The target is an HTH marR-type domain-containing protein from Spartinivicinus.

Target sequence (residues cited without a prefix): MSDLKTDSLTSALQVFRDIDPSLTIDQLIVLLTLGKEGPLRSADIKQKLNLSHHNFADVIEPLFNGHTIRKQSNASFIESGTYADDHRQRVVYVNDDGMKVLKTALSHLS

Starting antibody Fv (heavy chain H: and light chain L:, each numbered sequentially): VH: QVQLQQSGPELVRPGASVKMSCKASGYDFDYSYIHWVKQRPGQALEWIGMILYFNSFWTLNQKFRGKATLNVDKSSNTAYMQLSSLTSEDSAVYYCARSESGRLYWGQGTTLTVSS VL: DIQMTQSPASLSASVGETVTITCRASENVNNRLTWYQQKQGKSPQLLVYNANNLAEGVPSRFSGSGSGTQFSLKINSLQPEDFGGYFCQHRYDASLTFGGGTKLEVK

The two are predicted to dock like this:
Amino acid sequence: MSDLKTDSLTSALQVFRDIDPSLTIDQLIVLLTLGKEGPLRSADIKQKLNLSHHNFADVIEPLFNGHTIRKQSNASFIESGTYADDHRQRVVYVNDDGMKVLKTALSHLS
Amino acid sequence: QVQLQQSGPELVRPGASVKMSCKASGYDFDYSYIHWVKQRPGQALEWIGMILYFNSFWTLNQKFRGKATLNVDKSSNTAYMQLSSLTSEDSAVYYCARSESGRLYWGQGTTLTVSS
Amino acid sequence: DIQMTQSPASLSASVGETVTITCRASENVNNRLTWYQQKQGKSPQLLVYNANNLAEGVPSRFSGSGSGTQFSLKINSLQPEDFGGYFCQHRYDASLTFGGGTKLEVK
């Protein structure tokens, strides 16, 4: 088993920890899923992550509003919007701050 | 540093359509937001819409629904905006801008003149 | 929809003076406000992001301040190259909102 994969993963996770050490594993999975497959509807995120009994708001809300601890950054990682040709279809996607973090973290895995 | 190169000036007749381009050089658009913005002479900037380069998700200011269409071509690292049913009110400079952490980096603009 | 009210719309000042331009947001935008300079006939150039961070290469005579709903751009000791247009910008999700702009003219 190669130590290179372990070092690469540790480096990628360190990027997330340096930005917000309170990010949970579920939140990282949401960011990665949206980065790869987004935009997605909230229902699709819930289904993909099997969050049917888990409070979706507890996982997703800090990603919209950033860390909630006092005197912390107001950075957000995801946004919502509507398709230009279907205003009834609201979706969630990774914003530019979130994409920068994902790109930086993933660069360690290449 | 990313350099955004927009297509040249356009002179068109009312009722026509026009397609403008915005090409990144020295940097892959990749996960970038690409915004399109209108500025009539002596007036404030007006947001038209945004497209996510990676997945082509795009959204518009409701004012431009039916007027603007946004697209990307990943093989040429280029974003496009098409404006339809042109009137004199569409005469303006049109900017593309990429977003990075809430900061916009602007192309040089494309001047559109709609005249009979 | 968040509205950005920028004032003044025009401002006359002399080289060496200090000027302040303001933007007011209709809702709390935290520190998510950006200032741009736009010379006549040119594309906008980034000055200040996240309310108070100077962009690369921007002279230290420029400063931004504020949070929530009230924001200011201050230019100390105006230089000849500082005359032109200025505007604020806020982003909410995909949408951009621009202030109405300020034309800074030489007195």
């Amino acid at each position: 088993m190669s130590d290179l994969k372990t070092d690469s993963l540790t480096s990628a996770l360190q990027v997330f920890r340096d930005i917000d050490p309170s990010l949970t594993i579920d939140q990282l999975i949401v960011l990665l899923t949206l980065g790869k497959e987004g935009p997605l509807r909230s229902a699709d995120i819930k289904q993909k992550l099997n969050l049917s009994h888990h409070n979706f708001a507890d996982v997703i809300e800090p990603l919209f509003n950033g860390h909630t601890i006092r005197k912390q950054s107001n950075a957000s990682f995801i946004e919502s919007g509507t398709y230009a040709d279907d205003h009834r279809q609201r979706v969630v996607y990774v914003n530019d701050d979130g994409m920068k973090v994902l790109k930086t973290a993933l660069s360690h895995l290449s | 540093q990313v350099q955004l190169q927009q297509s040249g000036p356009e002179l068109v007749r009312p009722g026509a359509s026009v397609k403008m381009s915005c090409k990144a050089s020295g940097y892959d658009f990749d996960y970038s937001y690409i915004h399109w913005v209108k500025q009539r002479p002596g007036q404030a900037l007006e947001w038209i819409g945004m497209i996510l380069y990676f997945n082509s998700f795009w959204t518009l200011n409701q004012k431009f629904r039916g007027k603007a269409t946004l697209n990307v071509d990943k093989s040429s690292n280029t974003a496009y905006m098409q404006l339809s049913s042109l009137t004199s009110e569409d005469s303006a400079v049109y900017y593309c801008a990429r977003s990075e952490s809430g900061r916009l980096y602007w192309g040089q603009g494309t001047t559109l003149t709609v005249s009979s | 929809d968040i509205q950005m009210t920028q004032s003044p719309a025009s401002l006359s000042a002399s080289v060496g003076e200090t000027v302040t331009i303001t933007c007011r947001a209709s809702e709390n935008v935290n520190n998510r406000l950006t200032w741009y300079q736009q010379k006549q006939g040119k594309s906008p150039q980034l000055l200040v992001y996240n309310a108070n961070n100077l962009a690369e290469g921007v002279p230290s005579r420029f400063s931004g301040s504020g949070s929530g709903t009230q924001f200011s751009l201050k230019i100390n000791s105006l230089q000849p190259e500082d005359f032109g247009g200025y505007f604020c910008q806020h982003r909410y999700d995909a949408s951009l909102t621009f202030g109405g702009g300020t034309k800074l003219e030489v007195k």

Binding has not been measured; all structures and outcomes here are computed predictions.

The first candidate, with asparagine in place of H:Ser101 and glutamate in place of L:Arg32, is expected to lower affinity sharply. H:Ser101 in CDR-H3 hydrogen-bonds to Asp97 and, through its backbone, to Asp96, while L:Arg32 in CDR-L1 grazes Asn74. The mutant cannot be placed reliably on the target. Added negative charge may suit this acidic patch poorly, but neither mutation is tested alone.

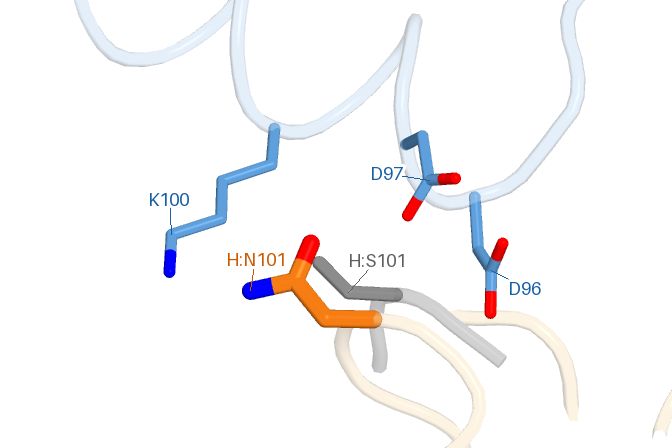
Asparagine in place of H:Ser101 near Asp96, Asp97 and Lys100, with old side chains gray, new ones orange and target residues blue. Throughout, dashed lines are the polar contacts of just the one model drawn; the discussion ignores those that don't recur across predictions.

Tyrosine in place of H:Gly102, with threonine in place of L:Arg32, is classified as affinity-neutral in the prediction. The glycine's backbone bond to Asp96 gives way to a tyrosine bond to the Asn74 backbone, and the threonine rests against Asn74. Gains and losses seem to cancel, and the starting design stays.

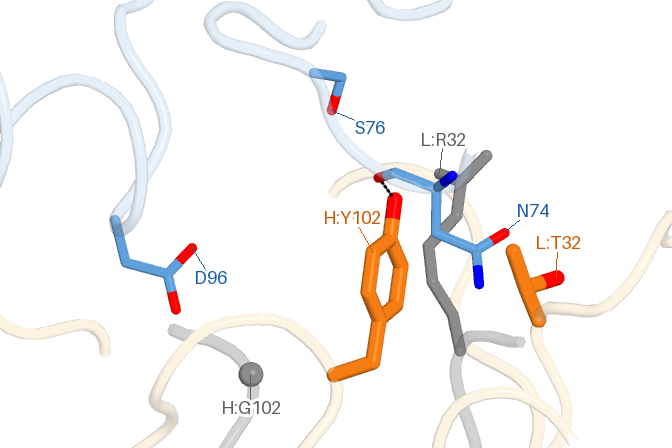
Tyrosine in place of H:Gly102 and threonine in place of L:Arg32, with Asn74, Ser76 and Asp96.

For histidine in place of H:Asn55 and threonine in place of H:Ser101, the predicted effect on binding is favorable. In CDR-H2, the histidine keeps the asparagine's hydrogen bond to the Gly38 backbone, adds one to the Gly35 backbone and lies against Gly38 and Pro39. A flat, polar ring plausibly suits the backbone that glycines leave exposed. The threonine retains the Asp96 bond but not the Asp97 bond. Both mutations carry forward.

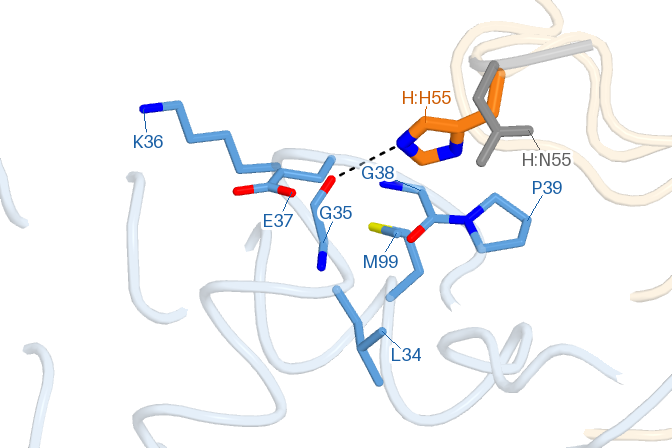
Histidine in place of H:Asn55, beside Gly35, Gly38 and Pro39.

Applied to the best design so far, tryptophan in place of H:Tyr33 and arginine in place of H:Glu100 are predicted to disfavor binding strongly. The tryptophan still covers Tyr93, Asn95 and Asp96 from CDR-H1, but lacks the tyrosine's hydrogen bonds to the Val94 and Asn95 backbone. The arginine puts positive charge beside Lys100. Either could be costly, and both are dropped.

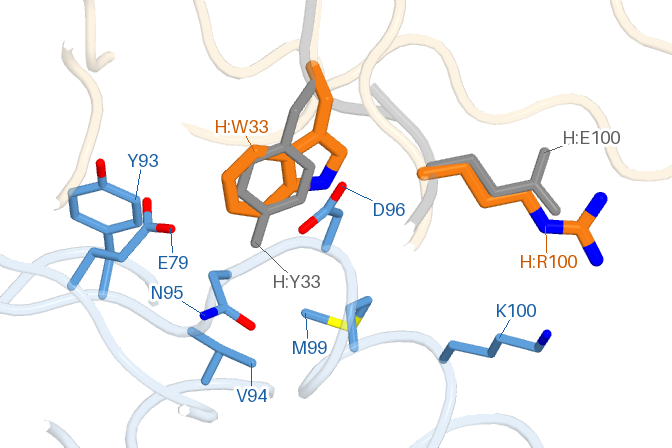
Tryptophan in place of H:Tyr33 and arginine in place of H:Glu100, with Tyr93 through Asp96 and Lys100.

With threonine in place of H:Leu52 and tyrosine in place of L:Arg32, the modelled complex stays about as stable as before. The shorter threonine loses the leucine's contact with Tyr93, and the tyrosine only brushes Ser73, where arginine bonds to the Asn74 backbone. Those contacts appear dispensable at this stage. Neither mutation is kept.

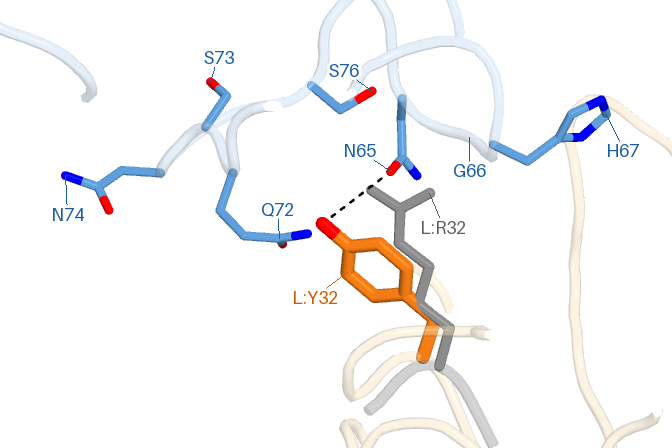
Tyrosine in place of L:Arg32, near Ser73, Asn74 and Ser76.

Should glutamate replace L:Asp93 and isoleucine replace L:Ala94, predicted recognition of the target will deteriorate greatly. The longer CDR-L3 acid forms a salt bridge with Arg90 but abandons the aspartate's contacts with Glu79 and Ser80. The isoleucine presses on Tyr93, which H:Leu52 leaves. Larger side chains may crowd this strand, and the pair is discarded.

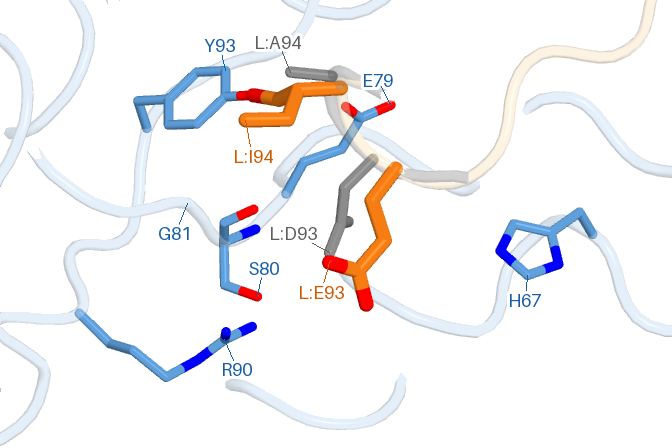
Glutamate in place of L:Asp93 and isoleucine in place of L:Ala94, with Glu79, Ser80, Arg90 and Tyr93.

Asparagine in place of L:Asp93, with histidine in place of L:Leu96, is expected to raise affinity. The amide preserves hydrogen bonding to Ser80 while removing a negative charge near Glu79. The histidine bonds to Glu79, whereas the leucine has no lasting contact, and H:His35 gains a bond to Asp96. Neutral donors probably fit this acidic surface better. This candidate becomes the best design so far.

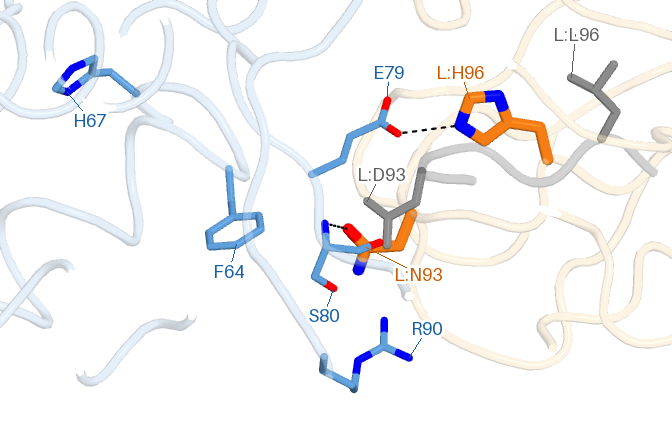
Asparagine in place of L:Asp93 and histidine in place of L:Leu96, with Glu79 and Ser80.

The candidate with tyrosine in place of H:Phe54 and threonine in place of H:Trp58 is classified as affinity-reducing in the model. Either ring at H:54 only skims Gly35, and the threonine keeps the tryptophan's packing and backbone pairing with Ala84. These contacts explain little, although H:His35 loses its bond to Asp96 and H:Thr59 its bond to Thr82. The candidate is set aside.

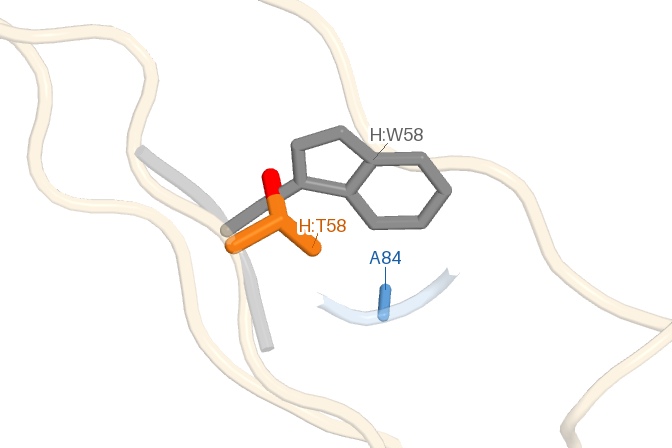
Threonine in place of H:Trp58, beside Ala84.

For asparagine in place of H:Tyr31 and serine in place of H:Phe57, the computed effect on binding is highly unfavorable. The tyrosine lies on Met99 and Lys103, and the phenylalanine on Pro39, Tyr83 and Tyr93. Their small polar replacements hardly reach the target, and the pose shifts, probably for want of nonpolar packing. Both aromatics stay.

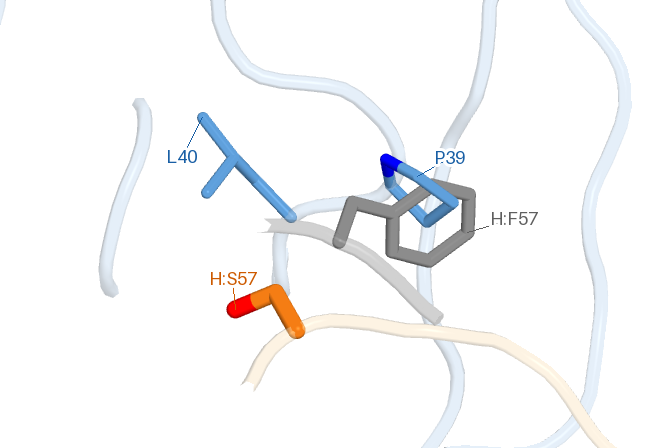
Serine in place of H:Phe57 near Pro39 and Leu40, with the old binder laid onto the new pose.

Applied to the best design so far, threonine in place of H:Phe57 and isoleucine in place of H:Thr59 are predicted to disfavor binding. Of the ring's partners, the threonine retains only Pro39. The isoleucine reaches Pro39 and Tyr93 but has no hydroxyl for the Thr82 backbone. The binder shifts and H:Tyr33 loses its usual packing, suggesting that these side chains cannot stand in for the ring. Neither carries forward.

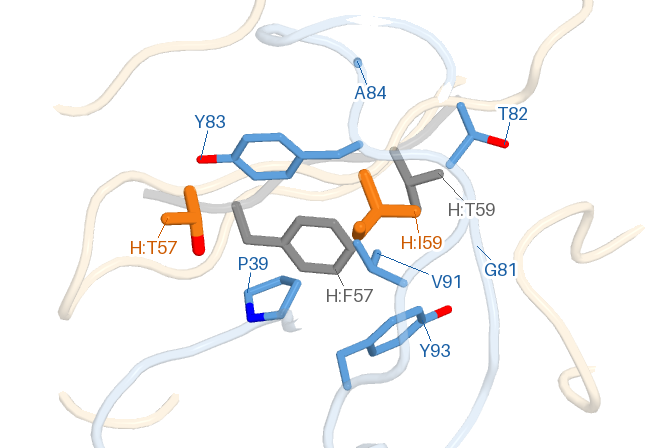
Threonine in place of H:Phe57 and isoleucine in place of H:Thr59, with Pro39, Thr82, Tyr83 and Tyr93.

Owing to aspartate in place of H:Thr59 and phenylalanine in place of H:Glu100, the modelled complex weakens. The aspartate keeps the bond to the Thr82 backbone and adds one to its side chain. The phenylalanine touches Lys100 but cannot form the glutamate's salt bridge, which may outweigh that gain. The pair is dropped.

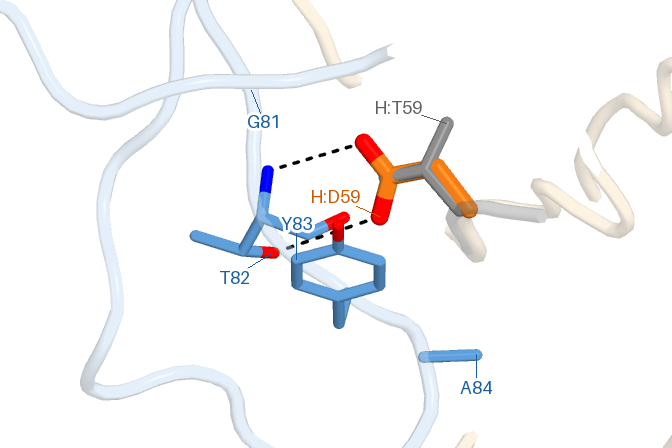
Aspartate in place of H:Thr59, near Thr82, Tyr83 and Ala84.

Should aspartate replace H:Tyr31 and asparagine replace H:Ser56, predicted recognition will continue essentially unaltered. The aspartate trades packing on Met99 for a salt bridge with Lys103, apparently an even exchange. The asparagine grazes Tyr83, where the serine has no stable contact. The best design so far is unchanged.

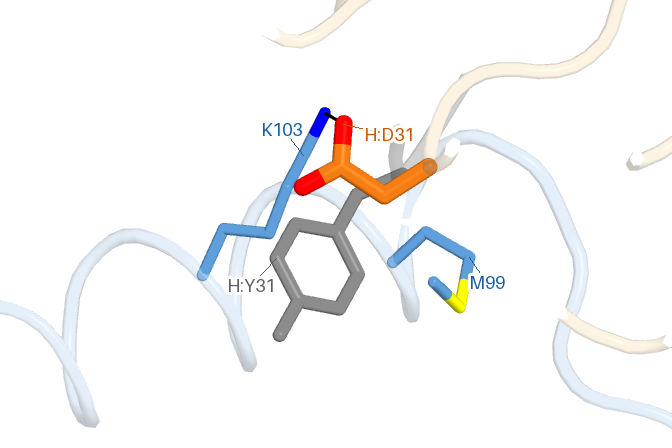
Aspartate in place of H:Tyr31, with Met99 and Lys103.

Tyrosine in place of both H:Phe57 and L:Arg32 is expected to lower affinity substantially. H:Tyr57 keeps the ring contacts and adds a bond to the Thr82 backbone. L:Tyr32 still touches Ser76 but forfeits the salt bridge that arginine now makes with Asp97, and L:Asn30 loses its bonds to Asn65. The arginine may matter more than when it was last replaced, though the heavy-chain hydroxyl could also contribute. Neither is retained.

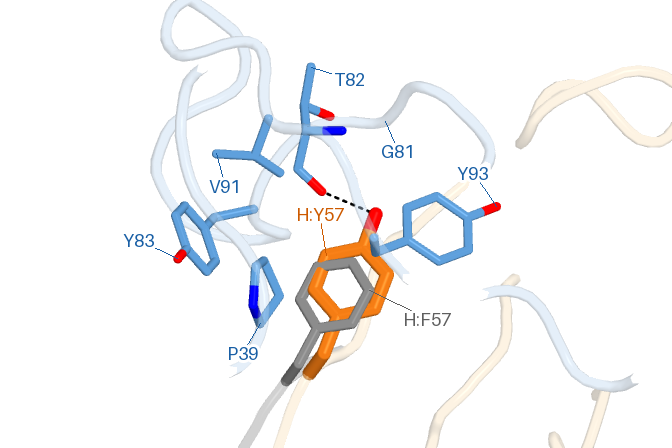
Tyrosine in place of H:Phe57, among Pro39, Thr82, Tyr83 and Tyr93.

Methionine in place of H:Tyr33, with tyrosine in place of H:His35, is computed to be affinity-reducing. The methionine preserves packing on Tyr93, Asn95 and Asp96 but not the bond to the Val94 backbone, and the new tyrosine loses the histidine's bond to Asp96. Packing alone seems insufficient here, and the original residues stay.

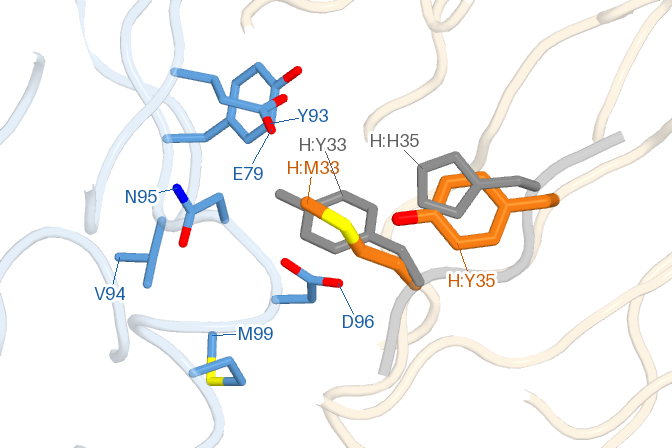
Methionine in place of H:Tyr33 and tyrosine in place of H:His35, with Tyr93 through Asp96.

For valine in place of H:Thr59 and proline in place of L:Asn30, the predicted effect on binding is unfavorable. Valine matches threonine's shape but cannot bond to the Thr82 backbone, and proline gives up the asparagine's packing and hydrogen bonds with Asn65. These polar losses are a likely cause, and the candidate goes no further.

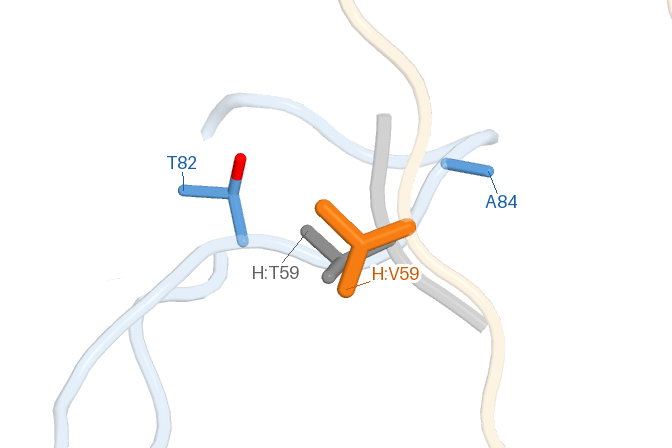
Valine in place of H:Thr59, beside Thr82 and Ala84.

Applied to the best design so far, isoleucine in place of H:Phe29 and threonine in place of H:Trp58 are predicted to favor binding. Neither residue at H:29 holds a contact with the target, the Ala84 contacts persist, and H:His55 gains a bond to the Leu34 backbone. The benefit may come indirectly from loop shape. Since the same threonine fares worse alongside H:Tyr54, its partner evidently matters. Both mutations carry forward.

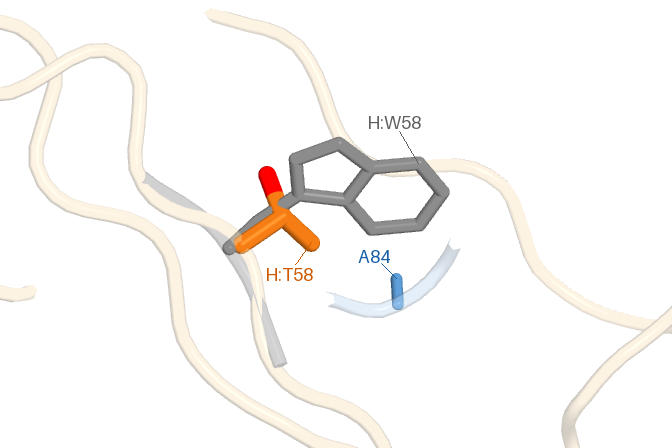
Threonine in place of H:Trp58, next to Ala84.

With glycine in place of H:Ser99 and isoleucine in place of H:Thr101, the modelled complex holds about as well as before. Glycine, like serine, only brushes Asp96. The isoleucine packs against Asp97 where the threonine now hydrogen-bonds, so that bond appears replaceable. The mutations are not adopted.

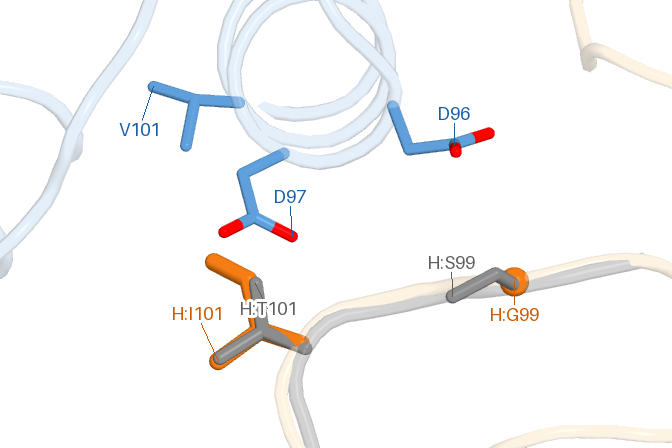
Glycine in place of H:Ser99 and isoleucine in place of H:Thr101, with Asp96 and Asp97.

The best design overall carries H:Ile29, H:His55, H:Thr58, H:Thr101, L:Asn93 and L:His96. It has a confidently modelled interface and is predicted to bind far better than the start.

Final sequence: VH: QVQLQQSGPELVRPGASVKMSCKASGYDIDYSYIHWVKQRPGQALEWIGMILYFHSFTTLNQKFRGKATLNVDKSSNTAYMQLSSLTSEDSAVYYCARSETGRLYWGQGTTLTVSS VL: DIQMTQSPASLSASVGETVTITCRASENVNNRLTWYQQKQGKSPQLLVYNANNLAEGVPSRFSGSGSGTQFSLKINSLQPEDFGGYFCQHRYNASHTFGGGTKLEVK

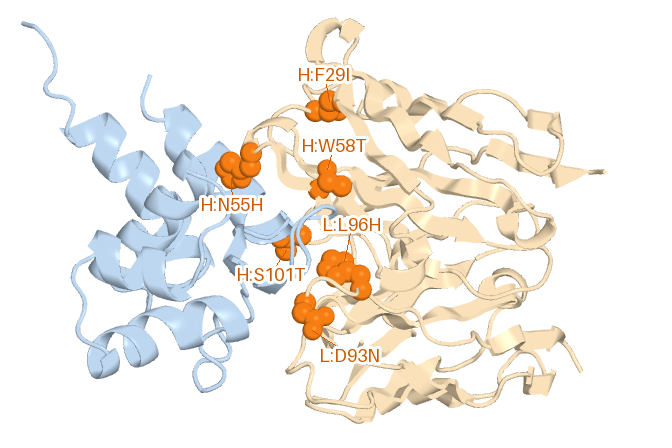
The whole final complex, with the target pale blue, the binder pale orange and side chains that differ from the start as orange spheres.

Because the mutations come in pairs, preferences at single positions are inferences. The predictions favor a nonpolar aromatic at H:57 against Pro39, Tyr83 and Tyr93, tyrosine at H:33 to combine packing with a bond to the Val94 backbone, and histidine at H:55 against the backbone around Gly35. Threonine at H:59 bonds to Thr82, while H:58 pairs with Ala84 through its backbone and needs no large ring.

The acidic patch of Glu79, Asp96 and Asp97 is best matched in the predictions by donors and positive charge: H:His35, L:His96, L:Arg32 and the unmutated L:Arg91, with neutral asparagine at L:93. Lys100 suits glutamate at H:100, and Asn65 suits asparagine at L:30. The predictions argue against acids facing the acidic patch, positive charge beside Lys100, small side chains at H:57, added bulk at L:93 and L:94, and losing the hydrogen bonds of H:33, H:35 and H:59.